The target is a thioredoxin-like fold domain-containing protein from Comamonadaceae.

Target sequence: MARHAGLAMDGRRRRTLIVSLAAGGFGAASVRAAALPAPGSLASALALALRNGQPLLVLASTDGCAWCKLVRDNYLEPLRREQGLQAVQLDLGSRAGLVDFAGAASTHEELLRRWRVQVAPTLLFFGRDGREVAARLVGMAPDFYGAYLDQRLAAARRSLA

Starting minibinder sequence: QKDYEEVKKMPKKDFKKMFKKMSPEMKKVFKDAVKYGMQLQFRDEDGNLYSFPPSPDWTEDDF

The predicted pose of the binder on its target:
Amino acid sequence: MARHAGLAMDGRRRRTLIVSLAAGGFGAASVRAAALPAPGSLASALALALRNGQPLLVLASTDGCAWCKLVRDNYLEPLRREQGLQAVQLDLGSRAGLVDFAGAASTHEELLRRWRVQVAPTLLFFGRDGREVAARLVGMAPDFYGAYLDQRLAAARRSLA
Amino acid sequence: QKDYEEVKKMPKKDFKKMFKKMSPEMKKVFKDAVKYGMQLQFRDEDGNLYSFPPSPDWTEDDF
Repeated sequence: MARHAGLAMDGRRRRTLIVSLAAGGFGAASVRAAALPAPGSLASALALALRNGQPLLVLASTDGCAWCKLVRDNYLEPLRREQGLQAVQLDLGSRAGLVDFAGAASTHEELLRRWRVQVAPTLLFFGRDGREVAARLVGMAPDFYGAYLDQRLAAARRSLA
Repeated sequence: QKDYEEVKKMPKKDFKKMFKKMSPEMKKVFKDAVKYGMQLQFRDEDGNLYSFPPSPDWTEDDF
């Protein structure tokens, strides 16, 4: 019988904390409140939403807007996570560039002005051809926002069927 | 942060003049902000950006 010199090294791997050192190198990164993605192209964002049979939601927001944060964190982020809903953010005072539904260059401020959005937060519901397919939600009434959002989503989804 | 616009506070007298001209739907937005202790931002016809309410002691009687 052949001898197997089993240096029986414990088959258990050493638990190495080396990976944690790489994570520690980011300790200086500022932790910002989560924001919805800013779209490079509304046409592309809408195409993704429509591919899933969903409207595109656009939140008009601003920096330091506590009620905008509440809409994002308590309503839109769960819908994005749980239903794959497409929601993006435009900032009321931002001159940052993007591409509109027609493929033309614009800015956040210019588009929101074109849509006559005067208040943050405002939630808009876009469907086929970049048209609003449900009444927008202007401002934030905490007691009723969830019910209003459910009603507007249902209306927008019906328009896409 | 770059390209973000200055946010101003509108004097009460000027806001009340603007408020009288608002649609019933927009009036409700601002009244609800005070009723529920919300903060919001809005743009006037000249393109200036404001926070509302301008102070925490606004009440529904200030409209």

All structures and binding outcomes described here are computed predictions, and none comes from an assay.

## Serine at position 36

The first mutant has serine in place of Tyr36, in the binder's second helix, and is predicted to bind about as well as the starting design. The tyrosine ring rests against target Pro142, whereas the small serine only grazes target Phe144.

The binder also shifts: its Glu5 gains contact with target Gly64 and its Gln41 with target Trp67, while its Met26 leaves target Val119. These gains may offset the losses. The starting design remains the current lead.

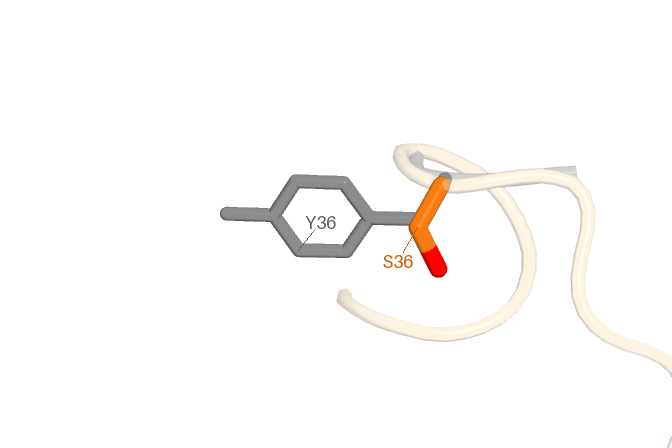
Serine in place of Tyr36, with the old binder laid onto the new pose and no target residue near enough to draw; close-ups show the old side chain in gray, the new one in orange and target residues in blue. Dashes in these pictures mark polar contacts in a single prediction; the description keeps to bonds found in a majority of the models.

## Tyrosine at position 41

Tyrosine in place of Gln41, on the binder's first strand, is predicted to improve binding. Glutamine lies against target Thr62 and forms a hydrogen bond with it. Tyrosine gives up that bond but keeps the packing and extends it to target Cys65. Both residues pair backbone to backbone with target Ala120.

A broad ring probably covers this loop better than a flexible amide, whose hydrogen bond may be worth little when water can supply a similar one. The mutant becomes the current lead.

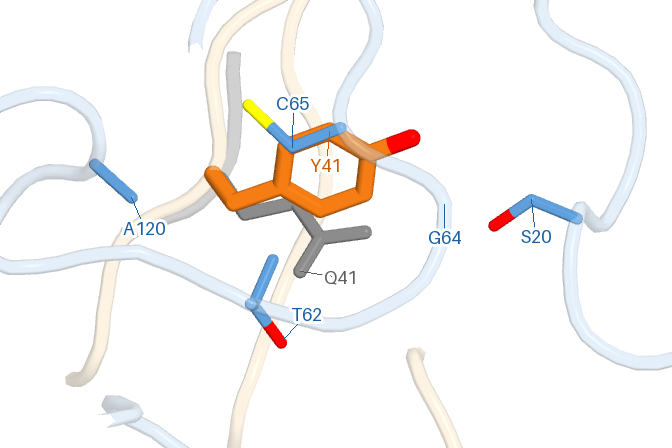
Tyrosine in place of Gln41, with the old binder laid onto the new pose, beside target Thr62, Gly64, Cys65 and Ala120.

## Alanine for methionine at position 38

With alanine in place of Met38, in the loop before the binder's first strand, predicted binding is essentially unchanged. Both side chains pack against target Trp67. A single methyl group is enough to reach the tryptophan, which suggests that the rest of the methionine contributes little. The current lead keeps Met38.

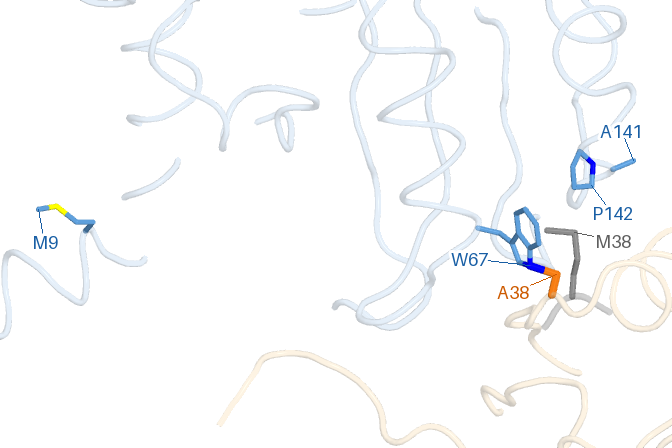
Alanine in place of Met38, near target Trp67, Ala141 and Pro142.

## Tyrosine at position 1

A mutant with tyrosine in place of Gln1, at the binder's amino terminus, underperforms in silico. Neither residue makes lasting contact with the target, and the only difference elsewhere is that binder Tyr36 now meets target Trp67. The contacts do not account for the decline, and the mutation is dropped.

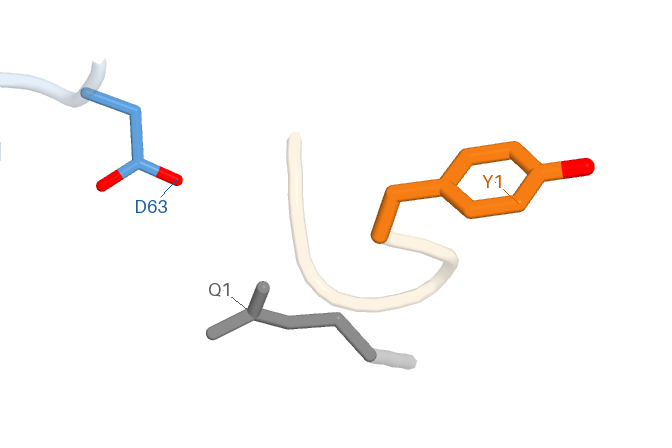
Tyrosine in place of Gln1, near target Asp63.

## Glutamine at position 26

Glutamine in place of Met26, in the binder's second helix, is expected to make little difference. Methionine touches target Val119, while the polar glutamine finds no steady partner. Since this nonpolar contact can go at no evident cost, it appears to be peripheral. The current lead stays as it is.

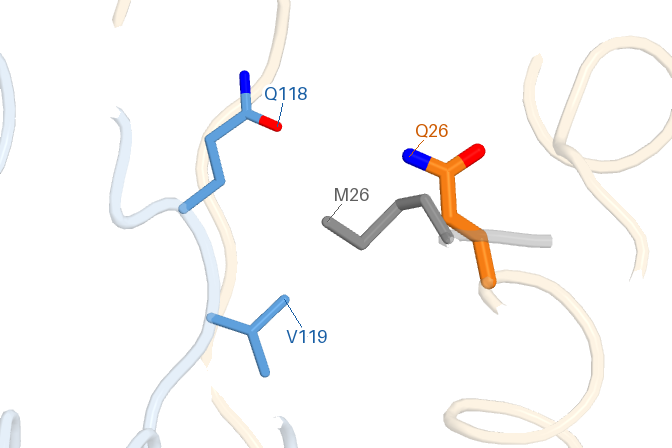
Glutamine in place of Met26, near target Gln118 and Val119.

## Serine at position 29

Serine in place of Val29, further along the same helix, is predicted to impair binding. Valine packs against target Val138, a pairing of two branched hydrocarbon side chains, but the smaller, polar serine scarcely reaches it.

The binder moves, and although its Met26 gains contact with target Gln118, its Arg43 loses a salt bridge to target Glu109 and its Leu49 parts from target Leu92. The valine may therefore help to seat the binder as a whole, and it is retained.

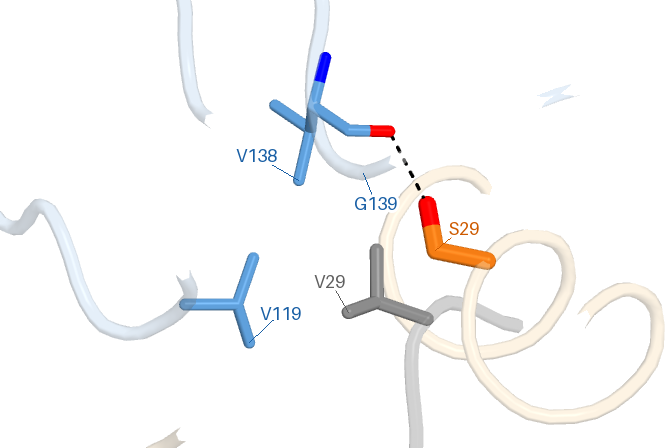
Serine in place of Val29, beside target Val119, Val138 and Gly139.

## Tryptophan at position 40

The mutant with tryptophan in place of Leu40, on the binder's first strand, is predicted to bind worse. Leucine lies against target Trp67 and Val119. Tryptophan keeps both and also reaches target Pro121 and Gly139. Nearby, binder Arg43 gains a backbone hydrogen bond to target Gln118 but comes close to the like charge of target Arg113.

Wider contact does not guarantee a better fit: the rigid indole may be too bulky for a space that leucine fills comfortably. Leu40 stays.

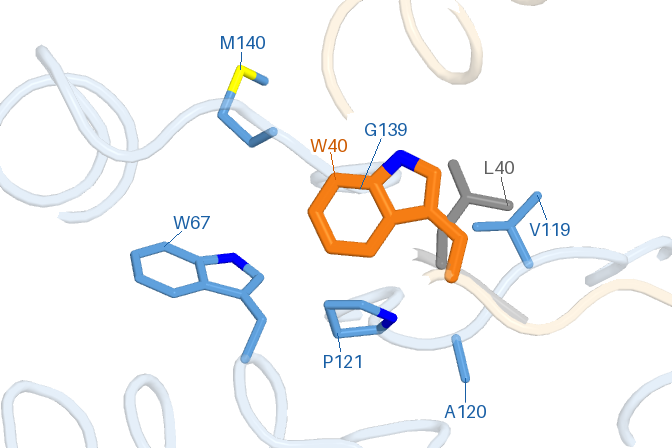
Tryptophan in place of Leu40, among target Trp67, Val119, Pro121 and Gly139.

## Isoleucine at position 5

Isoleucine in place of Glu5, in the binder's amino-terminal loop, outperforms the current lead in silico by a wide margin. Glutamate packs against target Gly93. Isoleucine does so too, forms a backbone-to-backbone hydrogen bond with that glycine, and packs against target Glu109.

In the starting design, binder Glu5 sits near the like charge of target Glu109. The mutation plausibly removes a repulsion while offering a nonpolar surface to the hydrocarbon part of the target's side chain. Binder Arg43 approaches target Arg113 here as well, so that proximity need not be decisive. This mutant, carrying Ile5 and Tyr41, is now the current lead.

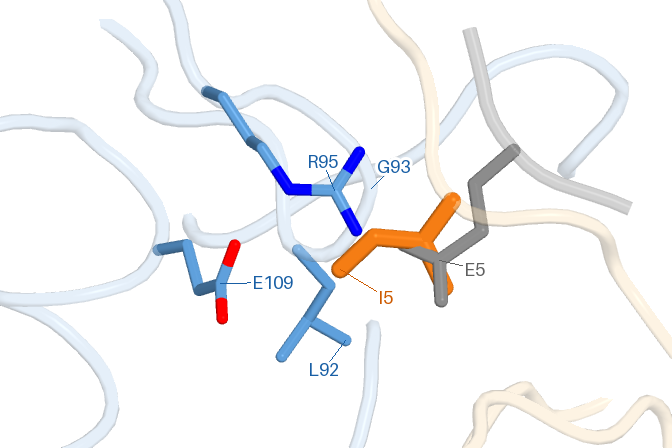
Isoleucine in place of Glu5, beside target Leu92, Gly93, Arg95 and Glu109.

## Leucine at position 29

Leucine in place of binder Val29 is expected to hurt binding severely. The longer side chain packs against target Val119 instead of Val138. Binder Phe30 loses its own contact with that Val119, and binder Tyr4 no longer rests on target Asp63 and Asp91.

Leucine is hydrophobic like valine, but it branches further from the backbone and may crowd its neighbour out. Taken with the serine mutant, this suggests that the site selects for size and shape. The mutation is not kept.

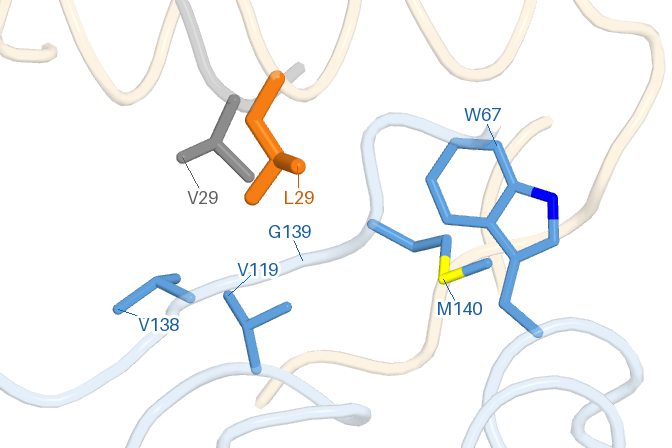
Leucine in place of Val29, near target Trp67, Val119 and Val138.

## Leucine at position 38

With leucine in place of binder Met38, the design is predicted to bind better. Methionine contacts only target Trp67, whereas leucine also reaches target Leu70 and Pro142. Binder Ala33 joins in against the tryptophan, although binder Phe30 and Leu40 lose target Val119, and binder Tyr4 loses target Asp63.

The forked end of leucine seems to fill this hydrophobic patch better than the unbranched methionine, which would also explain why trimming methionine to alanine costs so little. Leu38 joins Ile5 and Tyr41 in the current lead.

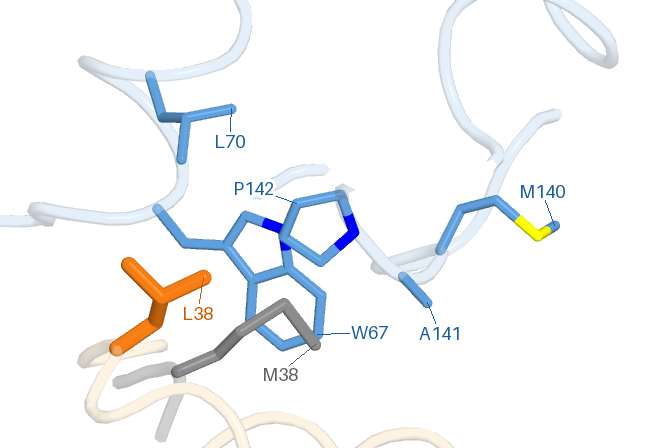
Leucine in place of Met38, among target Trp67, Leu70 and Pro142.

## Asparagine at position 29

A mutant bearing asparagine in place of binder Val29 underperforms badly in silico. Packing against target Val138 gives way to hydrogen bonds with the backbone of target Val138 and Met140. Elsewhere, binder Tyr4 regains target Asp63, and binder Tyr41 forms a hydrogen bond to the backbone of target Gly64.

An amide must shed water to enter an interface, and its new bonds probably fail to repay both that cost and the lost nonpolar contact. The current lead retains valine.

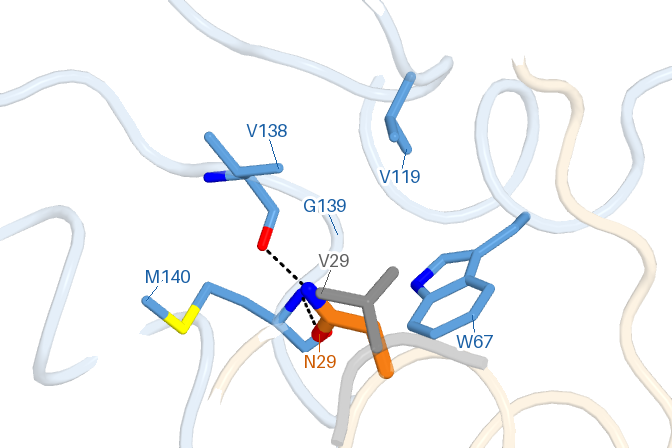
Asparagine in place of Val29, beside target Val138, Gly139 and Met140.

## Alanine for leucine at position 38

Alanine in place of binder Leu38 is predicted to impair binding. It still touches target Trp67 but cannot reach Leu70 or Pro142. Binder Ala33 leaves the tryptophan, and binder Tyr4 loses its hydrogen bond and packing with target Asp91. New contacts, including binder Met26 with target Val138 and binder Phe42 with target Val119, apparently do not compensate.

Alanine matches methionine but falls short of leucine, supporting the inference that the advantage lies in covering the whole patch. Leu38 is kept.

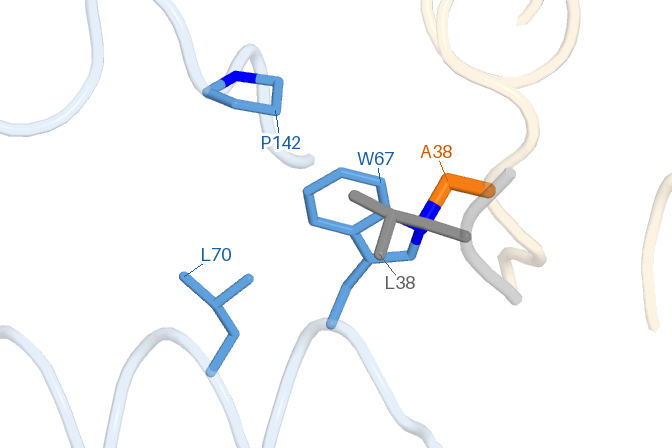
Alanine in place of Leu38, facing target Trp67, Leu70 and Pro142.

## Glutamate at position 40

Predicted binding is far worse with glutamate in place of binder Leu40. Leucine packs against target Trp67, while glutamate only brushes target Val119, Ala120, Pro121, Gly139 and Met140. Despite some gains elsewhere, binder Ala33 also loses target Trp67, and binder Tyr36 loses target Ala141.

None of the side chains around the glutamate offers a positive charge, so the carboxylate probably gives up water for little return. With tryptophan also disfavored, the site seems to call for a nonpolar residue of moderate size. The mutant is set aside.

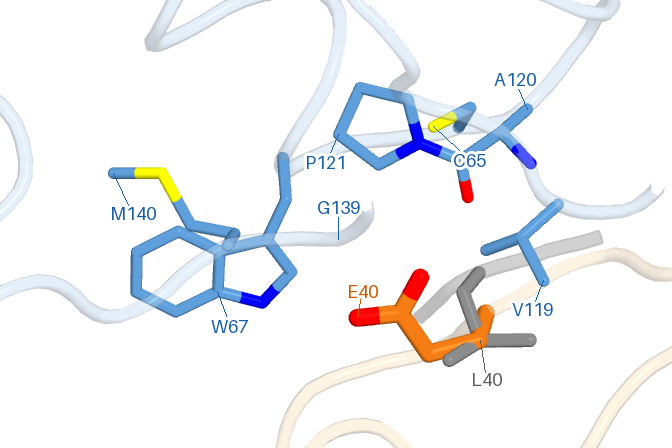
Glutamate in place of Leu40, among target Trp67, Val119, Ala120, Pro121, Gly139 and Met140.

## Glutamate at position 38

Glutamate in place of binder Leu38 is expected to hurt binding greatly. Like alanine, it keeps target Trp67 and loses Leu70 and Pro142. Binder Tyr36 also leaves target Ala141, while binder Met26, Phe30 and Tyr41 pick up contacts.

The predicted penalty exceeds that of alanine even though both side chains touch the same residue, which points to an added cost of placing charge on a hydrophobic surface. The current lead is unchanged.

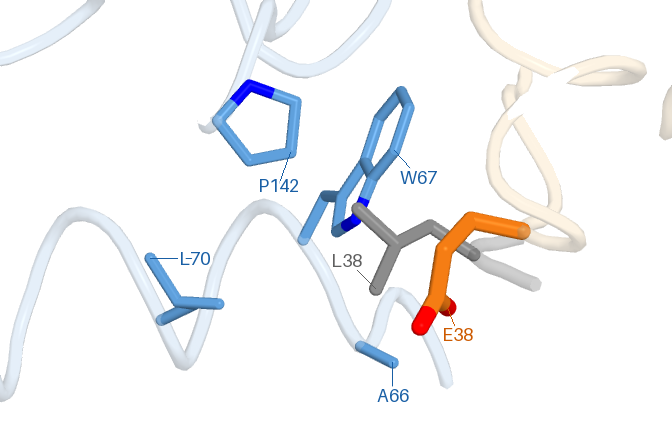
Glutamate in place of Leu38, near target Ala66, Trp67, Leu70 and Pro142.

## Glutamate at position 43

The mutant with glutamate in place of Arg43, on the binder's first strand, is predicted to bind much worse. Arginine forms a salt bridge with target Glu109 and a hydrogen bond to the backbone of target Leu92. Glutamate loses both and sets its negative charge beside that Glu109, although it gains a salt bridge to target Arg113 and preserves backbone pairing with target Gln118.

Binder Ile5 also parts from target Glu109, and binder Tyr4 from target Gly93. The two salt bridges are not equivalent, perhaps because arginine also secures the target loop against which the binder's amino-terminal segment lies. Arg43 stays.

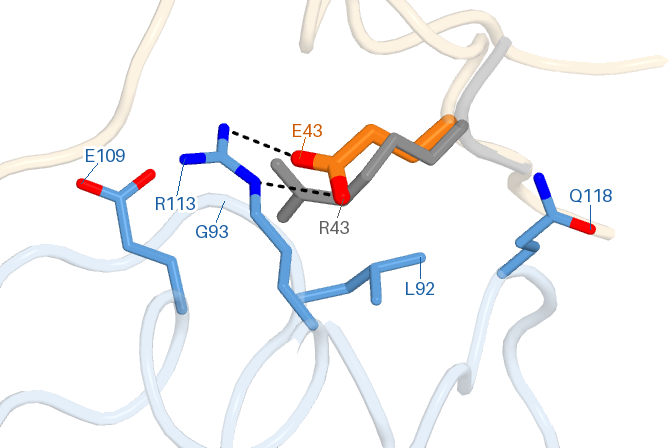
Glutamate in place of Arg43, among target Leu92, Glu109, Arg113 and Gln118.

## Valine at position 2

Valine in place of Lys2, in the binder's amino-terminal loop, performs on a par with the current lead in silico. Lysine has a backbone hydrogen bond with target Arg95, which valine only skims. That bond appears dispensable, and with no predicted gain the mutation is not adopted.

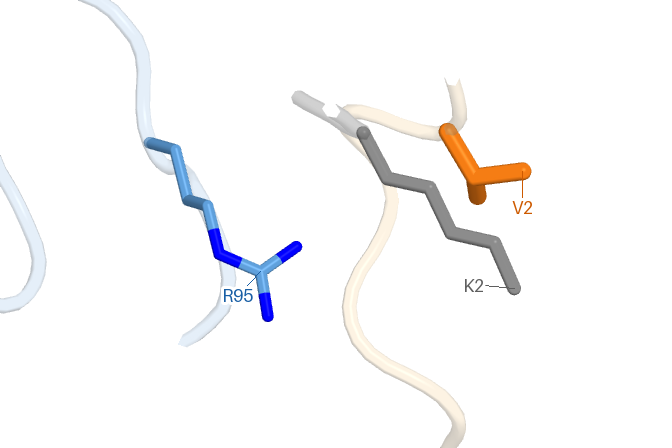
Valine in place of Lys2, beside target Arg95.

## The resulting design

The best design overall has isoleucine in place of Glu5, leucine in place of Met38 and tyrosine in place of Gln41. It is predicted to bind far better than the starting design, and its interface is modelled with confidence.

Final sequence: QKDYIEVKKMPKKDFKKMFKKMSPEMKKVFKDAVKYGLQLYFRDEDGNLYSFPPSPDWTEDDF

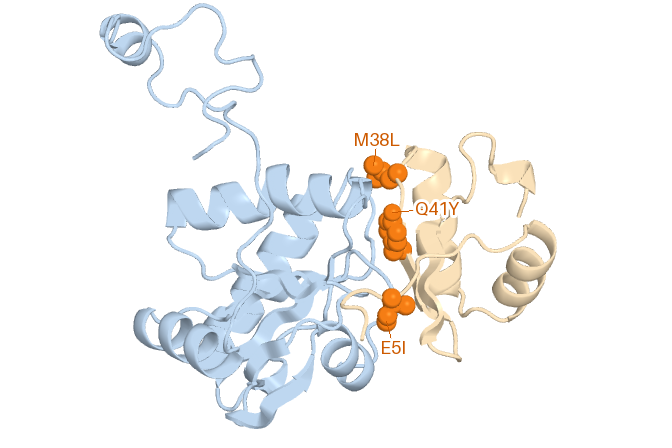
The whole final complex, with the target in pale blue, the binder in pale orange and the side chains that differ from the start as orange spheres.

## What the target asks of a binder

The predictions favor closely fitted aliphatic side chains on the target's hydrophobic surface. Binder position 38 does best with leucine spanning target Trp67, Leu70 and Pro142, position 40 with leucine against target Trp67, and position 29 with valine against target Val138.

The binder's first strand pairs with the backbone of target Ala120 and Gln118. Along it, the predictions favor tyrosine at position 41, over target Thr62, Gly64 and Cys65, and arginine at position 43, linking target Glu109 to the backbone of target Leu92. Position 5 prefers isoleucine against target Gly93 and Glu109. Binder positions 2, 26 and 36 appear more forgiving, though each is tested with only one substitute.

The predictions argue against negative charge at binder positions 5 and 43, near target Glu109, and at positions 38 and 40, on the hydrophobic surface. They also disfavor polar residues at position 29, and extra bulk at positions 29 and 40, even when these bring new hydrogen bonds or wider contact.